Target: polyhydroxyalkanoic acid synthase from Alphaproteobacteria.

Target sequence (possibly one domain of the protein): MGSPISVDLPHKLGAAEARRRIQNGIGGLDRHLPAGARAEHHWSGERMNLKVVALGQEVSATIDVEETYVRVQVQLPPFLSFFGSTIEGLLRRHGTELLEDRSGGRRSG

Starting nanobody, numbered sequentially along the chain: QLQLVESGGGLVQAGGSMRLSCAASRNTTNYIIGWHRQAPGKQRELVAKILFGLIHEADSVKGRFTISRDNTKNTVYLQMNSLKVEDTAVYYCAAQEPSSSSEYWGQGTQVTVSS

Predicted structure:
């Protein structure tokens, strides 16, 4: 039995732009995985279902995209349970950066 | 089959620093490597674990101890700073392979912190 993580990430992008950034971020996921790991994803409506298989273990996640926030839920296998709070912290930092409405994000001026 | 050898222990004054090393007999990139310690008359306790870039440090040592890994040397380190008398223990290195239930332990290295 694994340990679930649930993180809500507020944003001001709207669902369409948030979805686009999440899709682009997943496209680079391989570069952060151990050798031999496989990642798969698919969208079901506004939910991305993500599965990563590595070291004979599976990590699954759902990413629900809403107009003002994104909800990330991750099911960790038991061997990662000791790292749960570290993983949650990384999700919050990376997610906040990914969804940040940066000053000058539009080229006006 | 996997052998782990700890080194770097010894006597150190309170407030001092010490670095422990755990040398593995082969590549451990895919292993969870951890440091545990056991003081006399107490149960063995987790100090820190590392898997790839993921680190966990026990609350009692957070901010004072840092675990790190050098994959080119098949070696994991425990940097211990601001040592206290209560850190006195035998420190053990352990490795666990996630794809199996295999667990490997070193023989331990004594750390003694004197006031």
């Amino acid at each position: 039995m694994g340990s679930p993580i649930s993180v809500d990430l507020p944003h001001k992008l709207g669902a369409a732009e948030a979805r686009r950034r999440i899709q682009n971020g997943i496209g680079g996921l391989d570069r952060h995985l151990p050798a031999g790991a496989r990642a798969e994803h698919h969208w079901s409506g506004e939910r991305m279902n993500l599965k990563v298989v590595a070291l004979g273990q599976e990590v699954s996640a759902t990413i629900d995209v809403e107009e003002t926030y994104v909800r990330v839920q991750v099911q960790l296998p038991p061997f990662l349970s000791f790292f749960g709070s570290t993983i949650e912290g990384l999700l919050r930092r990376h997610g906040t950066e990914l969804l940040e409405d940066r000053s000058g994000g539009r080229r006006s001026g | 089959q996997l052998q782990l050898v700890e080194s770097g222990g010894g006597l150190v004054q309170a407030g001092g620093s010490m670095r422990l090393s755990c040398a593995a007999s082969r590549n451990t990139t895919n292993y969870i490597i951890g440091w545990h310690r056991q003081a006399p008359g107490k149960q063995r306790e987790l100090v820190a674990k590392i898997l790839f870039g993921l680190i966990h440090e026990a609350d009692s040592v957070k901010g004072r101890f840092t675990i790190s890994r050098d994959n080119t040397k098949n070696t994991v380190y425990l940097q211990m700073n601001s040592l206290k008398v209560e850190d006195t223990a035998v420190y053990y290195c352990a490795a666990q392979e996630p794809s199996s239930s295999s667990e490997y332990w070193g023989q331990g290295t004594q750390v003694t912190v004197s006031s």

All structures and binding outcomes here come from computation, and none has been measured.

## Round 1: positions 32, 56 and 57

With I32->V in CDR1 and H56->A and E57->Y in CDR2, the nanobody ranks higher than the starting design. The shorter V32 touches target F83, whereas I32 touches target F79. Binder H56 lies against target F82 and F83 and hydrogen-bonds to the F82 backbone, while alanine keeps only the F83 contact. Neither residue at binder position 57 engages the target steadily.

The histidine's hydrogen bond appears dispensable, but the contacts do not explain the gain. All three replacements carry forward in the new incumbent, the best design so far.

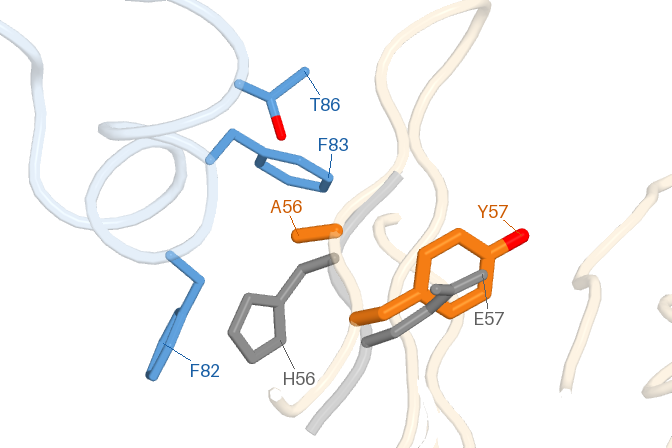
H56->A and E57->Y near target F82, F83 and T86, with old side chains in gray, new ones in orange and target residues in blue. Each close-up shows one of several predicted models, with close polar atoms joined by dashes; the description keeps to bonds found in a majority of the models.

## Round 2: positions 98 and 99

The CDR3 replacements P98->T and S99->F score far below the incumbent. Binder P98 rests on target L55 and F79 and makes a backbone hydrogen bond to target Q57, while binder S99 only grazes target L55 and Q57. The variant cannot be placed reliably, so its contacts are unknown. Losing proline's rigid, nonpolar ring may unsettle the loop, though the phenylalanine could also contribute.

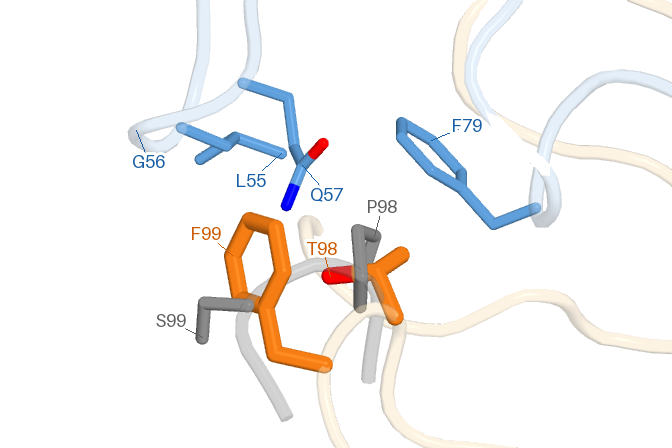
P98->T and S99->F beside target L55, G56, Q57 and F79.

## Round 3: positions 49, 50 and 51

Making K49->N, I50->L and L51->H together in CDR2 is predicted to be very harmful. In the incumbent, K49 lies against target F82 and F83, L51 meets target F79 and F83, and I50 just brushes target F83. No dependable binding arrangement emerges for the variant. Asparagine and histidine plausibly offer these aromatic rings less nonpolar surface than leucine and the long carbon chain of lysine.

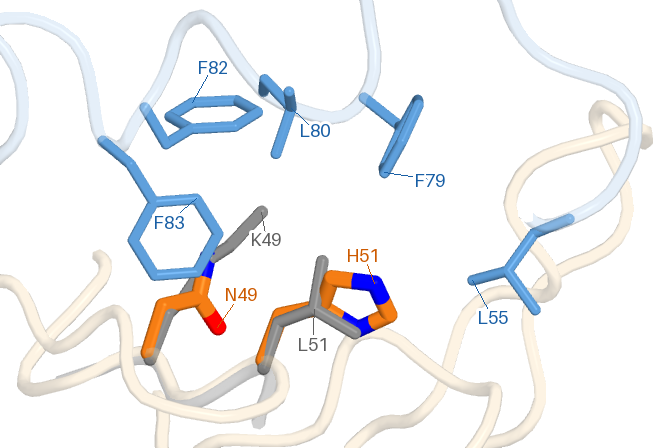
L51->H and K49->N, overlaid on the earlier design's pose, with target L55, F79, L80, F82 and F83.

## Round 4: positions 55 and 58

After I55->T and A58->V in CDR2, the modelled interaction gets stronger. Binder position 55 keeps its hydrogen bond to target T86, which uses the binder's backbone and so can survive a side-chain swap. V58 reaches target F82, where alanine has no steady contact. That added hydrophobic cover is a likely reason for the gain, although the two replacements are not tested separately. Both join the incumbent.

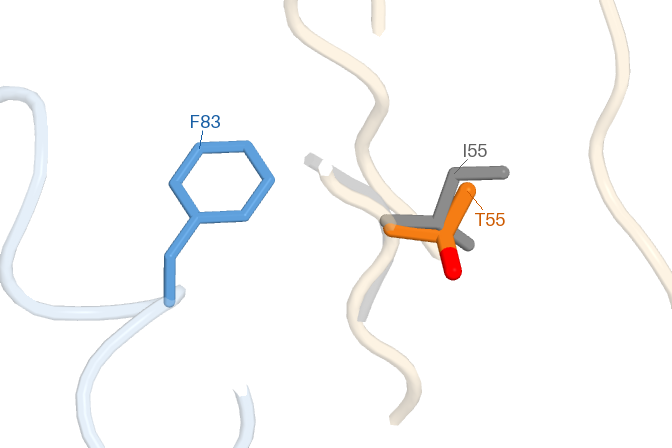
I55->T shown with target F83.

## Round 5: positions 56 and 98

A56->Y in CDR2, paired with P98->V in CDR3, ranks lower than the incumbent. Tyrosine touches target F82 and F83, as A56 now does, but binder V58 loses its contact with F82. V98 still meets target L55 and F79, yet lacks the backbone hydrogen bond to target Q57. Crowding by the large ring, a shifted CDR3 backbone, or both could account for the drop.

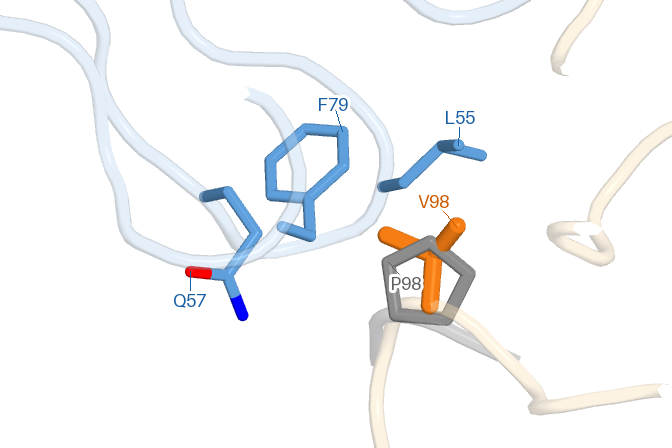
P98->V beside target L55, Q57 and F79.

## Round 6: positions 50, 54 and 98

The combination of I50->M and L54->K in CDR2 with P98->D in CDR3 scores far below the incumbent. Binder L54 normally sits against F83 and I87 of the target, and P98 against target L55 and F79, while I50 is marginal to the interface. The variant has no trustworthy placement. A reasonable inference is that charges fit poorly at these hydrophobic spots, where they would shed water with little compensation.

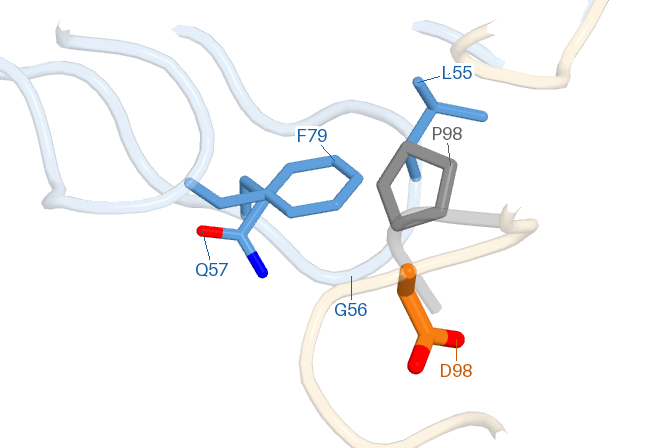
P98->D with target L55, G56, Q57 and F79.

## Round 7: positions 56 and 58

Trimming CDR2 with A56->G and V58->A makes the modelled interaction weaker. A56 lies against target F82 and F83, but glycine only skims those rings and target T86. Binder position 58 likewise retains just a faint touch on target F82. Binder V32 picks up target F79, which evidently does not compensate. Small nonpolar side chains seem to fill useful space here, and the incumbent keeps both.

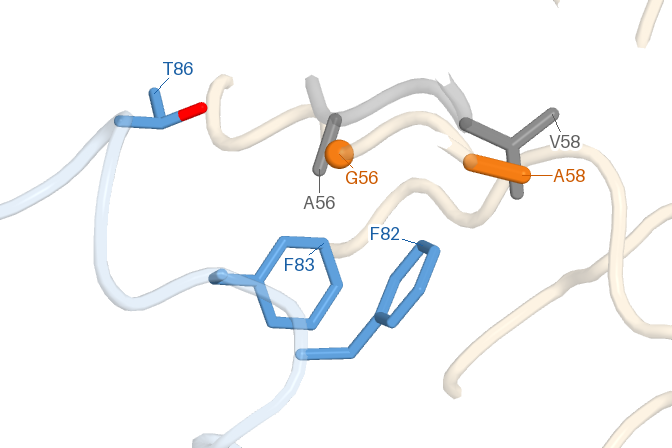
A56->G and V58->A near target F82, F83 and T86.

## Round 8: positions 49 and 52

With K49->M and F52->K in CDR2, the design ranks far lower. The incumbent's F52 covers target loop residues P34 and L55, and its K49 leans on target F82 and F83. The variant's position on the target is too uncertain to read contacts from. Trading an aromatic ring for a charge beside nonpolar residues is a plausible cause, but methionine may also be a poor substitute for K49.

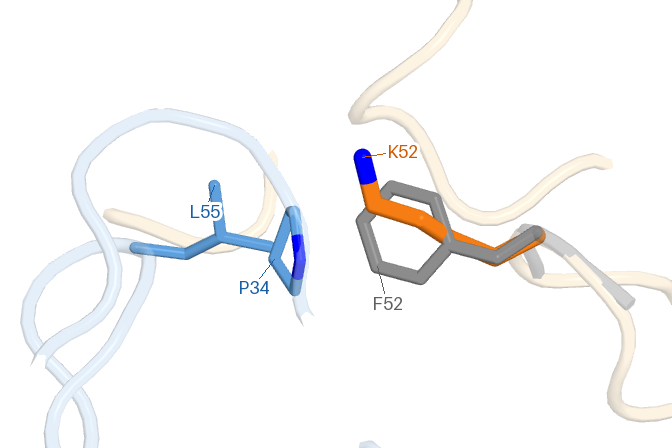
F52->K, superimposed on the earlier design's pose, with target P34 and L55.

## Round 9: positions 51, 96 and 99

L51->F in CDR2, together with Q96->Y and S99->R in CDR3, scores above the incumbent. F51 keeps leucine's contacts with target F79 and F83 and extends to target L55 and L80. Y96 settles against target F79, where glutamine has no lasting contact. R99 does what S99 does by this stage, touching target L55 and sharing a backbone-to-backbone hydrogen bond with it. Elsewhere, binder V32 gains target F79 and binder F52 lets go of target L55.

The two new rings probably enclose the hydrophobic surface around target F79 more fully. All three replacements carry forward.

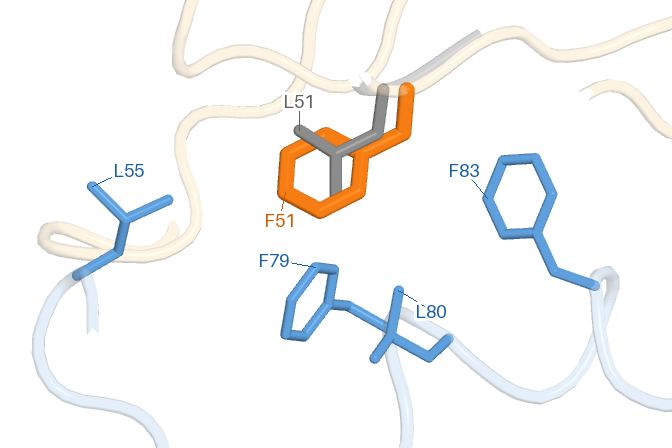
L51->F among target L55, F79, L80 and F83.

## Round 10: positions 96, 99 and 101

The modelled interaction gets much weaker with Y96->P, R99->P and S101->E in CDR3. P96 no longer reaches target F79, and P99 loses both the contact and the hydrogen bond with target L55. Neighboring binder P98 also parts from target L55 and Q57, while position 101 stays out of steady contact. Proline restricts the backbone and has no amide hydrogen to donate, so the new prolines probably distort this stretch of the loop.

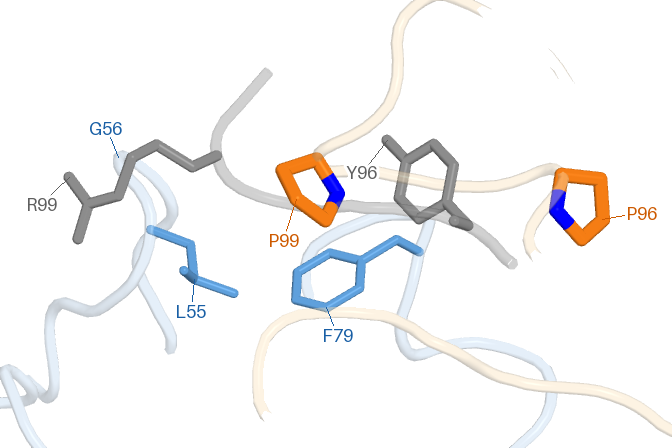
R99->P and Y96->P beside target L55, G56 and F79.

## Round 11: positions 32, 51 and 102

Two reversions, V32->I in CDR1 and F51->L in CDR2, plus S102->T in CDR3, rank far below the incumbent. I32 touches target F79 and F83 just as valine does, and position 102 has no steady contact either way. L51 holds target F83 but gives up L55, F79 and L80, although binder F52 regains target L55. The contacts point to the missing ring at position 51 as the likeliest cause.

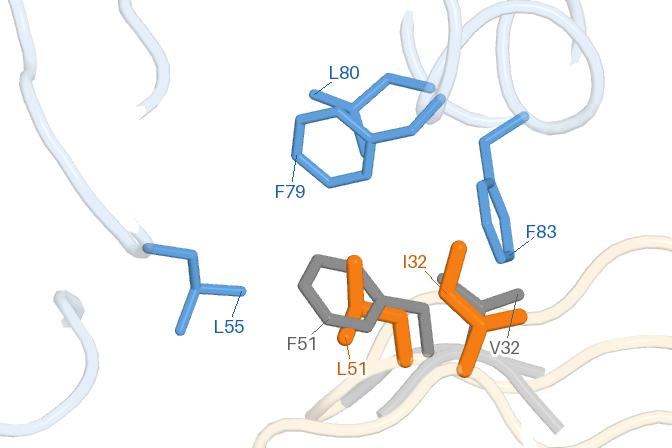
F51->L and V32->I with target L55, F79, L80 and F83.

## Round 12: positions 50, 56 and 98

I50->L and A56->D in CDR2 and P98->G in CDR3 are jointly predicted to be very harmful. No reliable complex results, leaving only the old contacts as a guide. Aspartate would put a charge where A56 meets target F82 and F83. Glycine would loosen CDR3 and remove the ring that rests on target L55 and F79. Binder I50 hardly reaches target F83, though its replacement could matter indirectly.

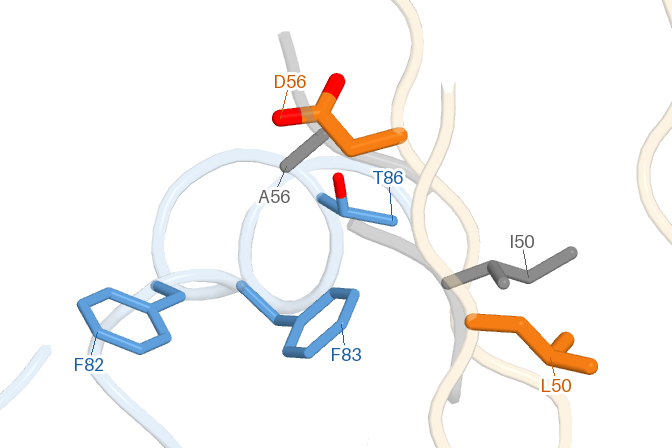
A56->D and I50->L near target F82, F83 and T86.

## Round 13: positions 51, 54 and 57

A variant carrying F51->V, L54->F and Y57->V in CDR2 scores far below the incumbent. V51 retains only target F83, and binder V32 loses that residue, while binder F52 returns to target L55. F54 adds target L90 to leucine's contacts with F83 and I87, and binder position 57 still only brushes target F82. Extra reach along the target helix apparently cannot offset a small side chain at position 51.

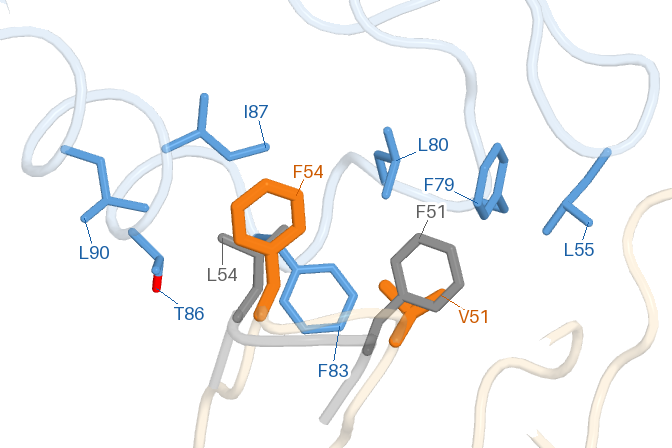
L54->F and F51->V with target L55, F79, L80, F83, T86, I87 and L90.

## Round 14: positions 29, 100 and 102

T29->V in CDR1, with S100->T and S102->T in CDR3, is predicted to be harmless, ranking about level with the incumbent. None of these positions engages the target consistently before or after, which fits the neutral result of such modest changes. The replacements are not kept.

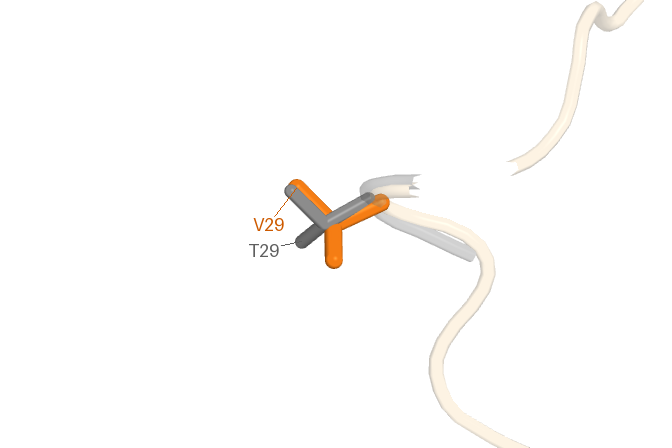
T29->V, with no target residue near enough to be drawn.

## Round 15: positions 54 and 99

Introducing L54->W in CDR2 and R99->Y in CDR3 weakens the modelled interaction. Tryptophan keeps target F83 and I87 and adds L90. Tyrosine preserves the contact and backbone hydrogen bond with target L55 and adds target G56. The contacts do not explain the decline, but they show that touching more of the target need not improve a design.

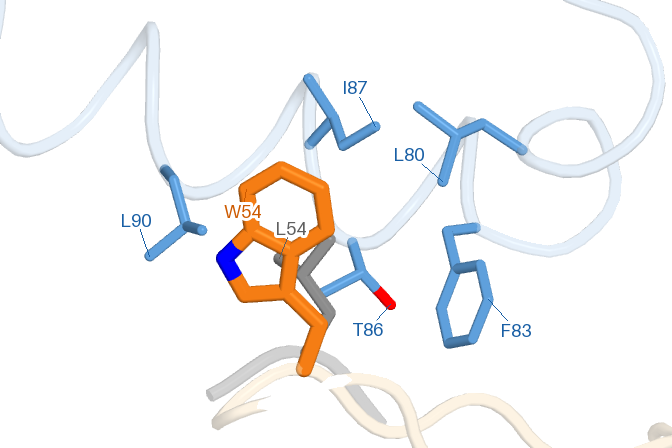
L54->W beside target L80, F83, T86, I87 and L90.

## Round 16: positions 49 and 99

With K49->I in CDR2 and R99->W in CDR3, the nanobody ranks far lower. In the incumbent, K49 lies along target F82 and F83, and R99 pairs with target L55. The variant yields no credible bound structure. Branched isoleucine may lack lysine's reach and flexibility, or tryptophan may be too bulky for the loop. Every variant that replaces K49 fares much worse, though each also carries another replacement.

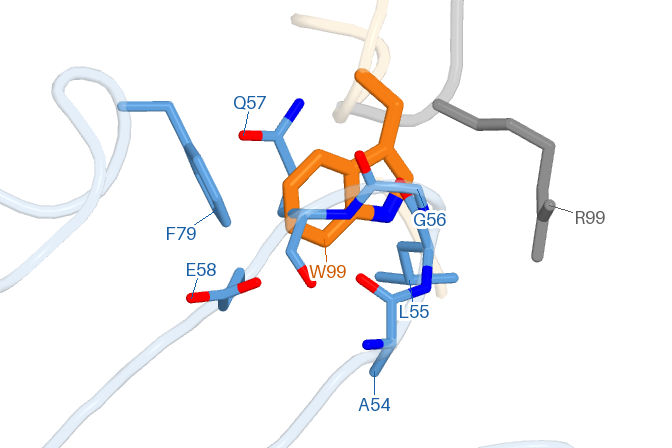
R99->W, overlaid on the earlier design's pose, with target A54, L55, G56, Q57, E58 and F79.

## The resulting design

The best design is the incumbent from round 9, which scores far above the start and has a confidently predicted interface. It carries I32->V, H56->A and E57->Y from round 1, I55->T and A58->V from round 4, and L51->F, Q96->Y and S99->R from round 9.

Final sequence: QLQLVESGGGLVQAGGSMRLSCAASRNTTNYVIGWHRQAPGKQRELVAKIFFGLTAYVDSVKGRFTISRDNTKNTVYLQMNSLKVEDTAVYYCAAYEPRSSSEYWGQGTQVTVSS

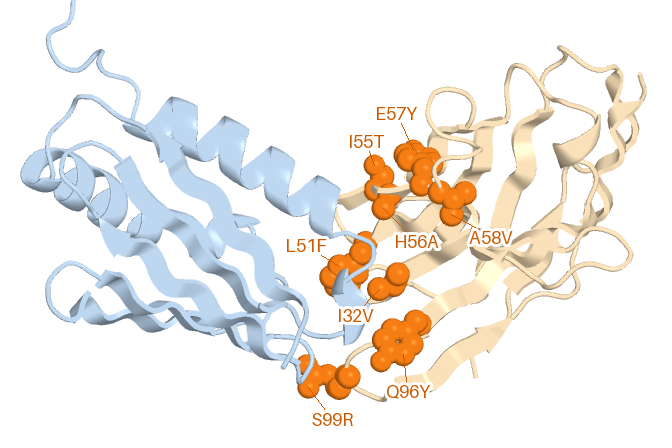
The whole final complex, with the target in pale blue, the binder in pale orange and side chains that differ from the start as orange spheres.

## What this target wants from a binder

The predictions favor close nonpolar cover over target F79, F82 and F83 and nearby L55, L80 and I87. Because every round combines replacements, the preferences at single positions are inferences.

On the binder, the best-supported choice is phenylalanine at 51, which spans target L55, F79, L80 and F83. Around it, the favored design has V32 and aromatic Y96 against target F79, F52 against target P34, and medium-sized L54 against target F83 and I87. Long K49 and small, nonpolar A56 cover target F82 and F83, with binder V58 and framework L46 also meeting F82.

The hydrogen bonds use the binder's backbone: T55 to target T86, P98 to target Q57, and R99 to target L55, which binder N30 also touches. Proline is preferred at 98, as every variant without it ranks lower.

The predictions argue against shrinking binder position 51, replacing K49, placing charges at 52, 54, 56 or 98, and adding prolines at 96 and 99. Trimming 56 and 58 together also scores lower, as do the variants with aromatic rings at 54, 56 or 99. Added bulk is favored where it appears to fill space around the target's phenylalanines, at binder positions 51, 58 and 96.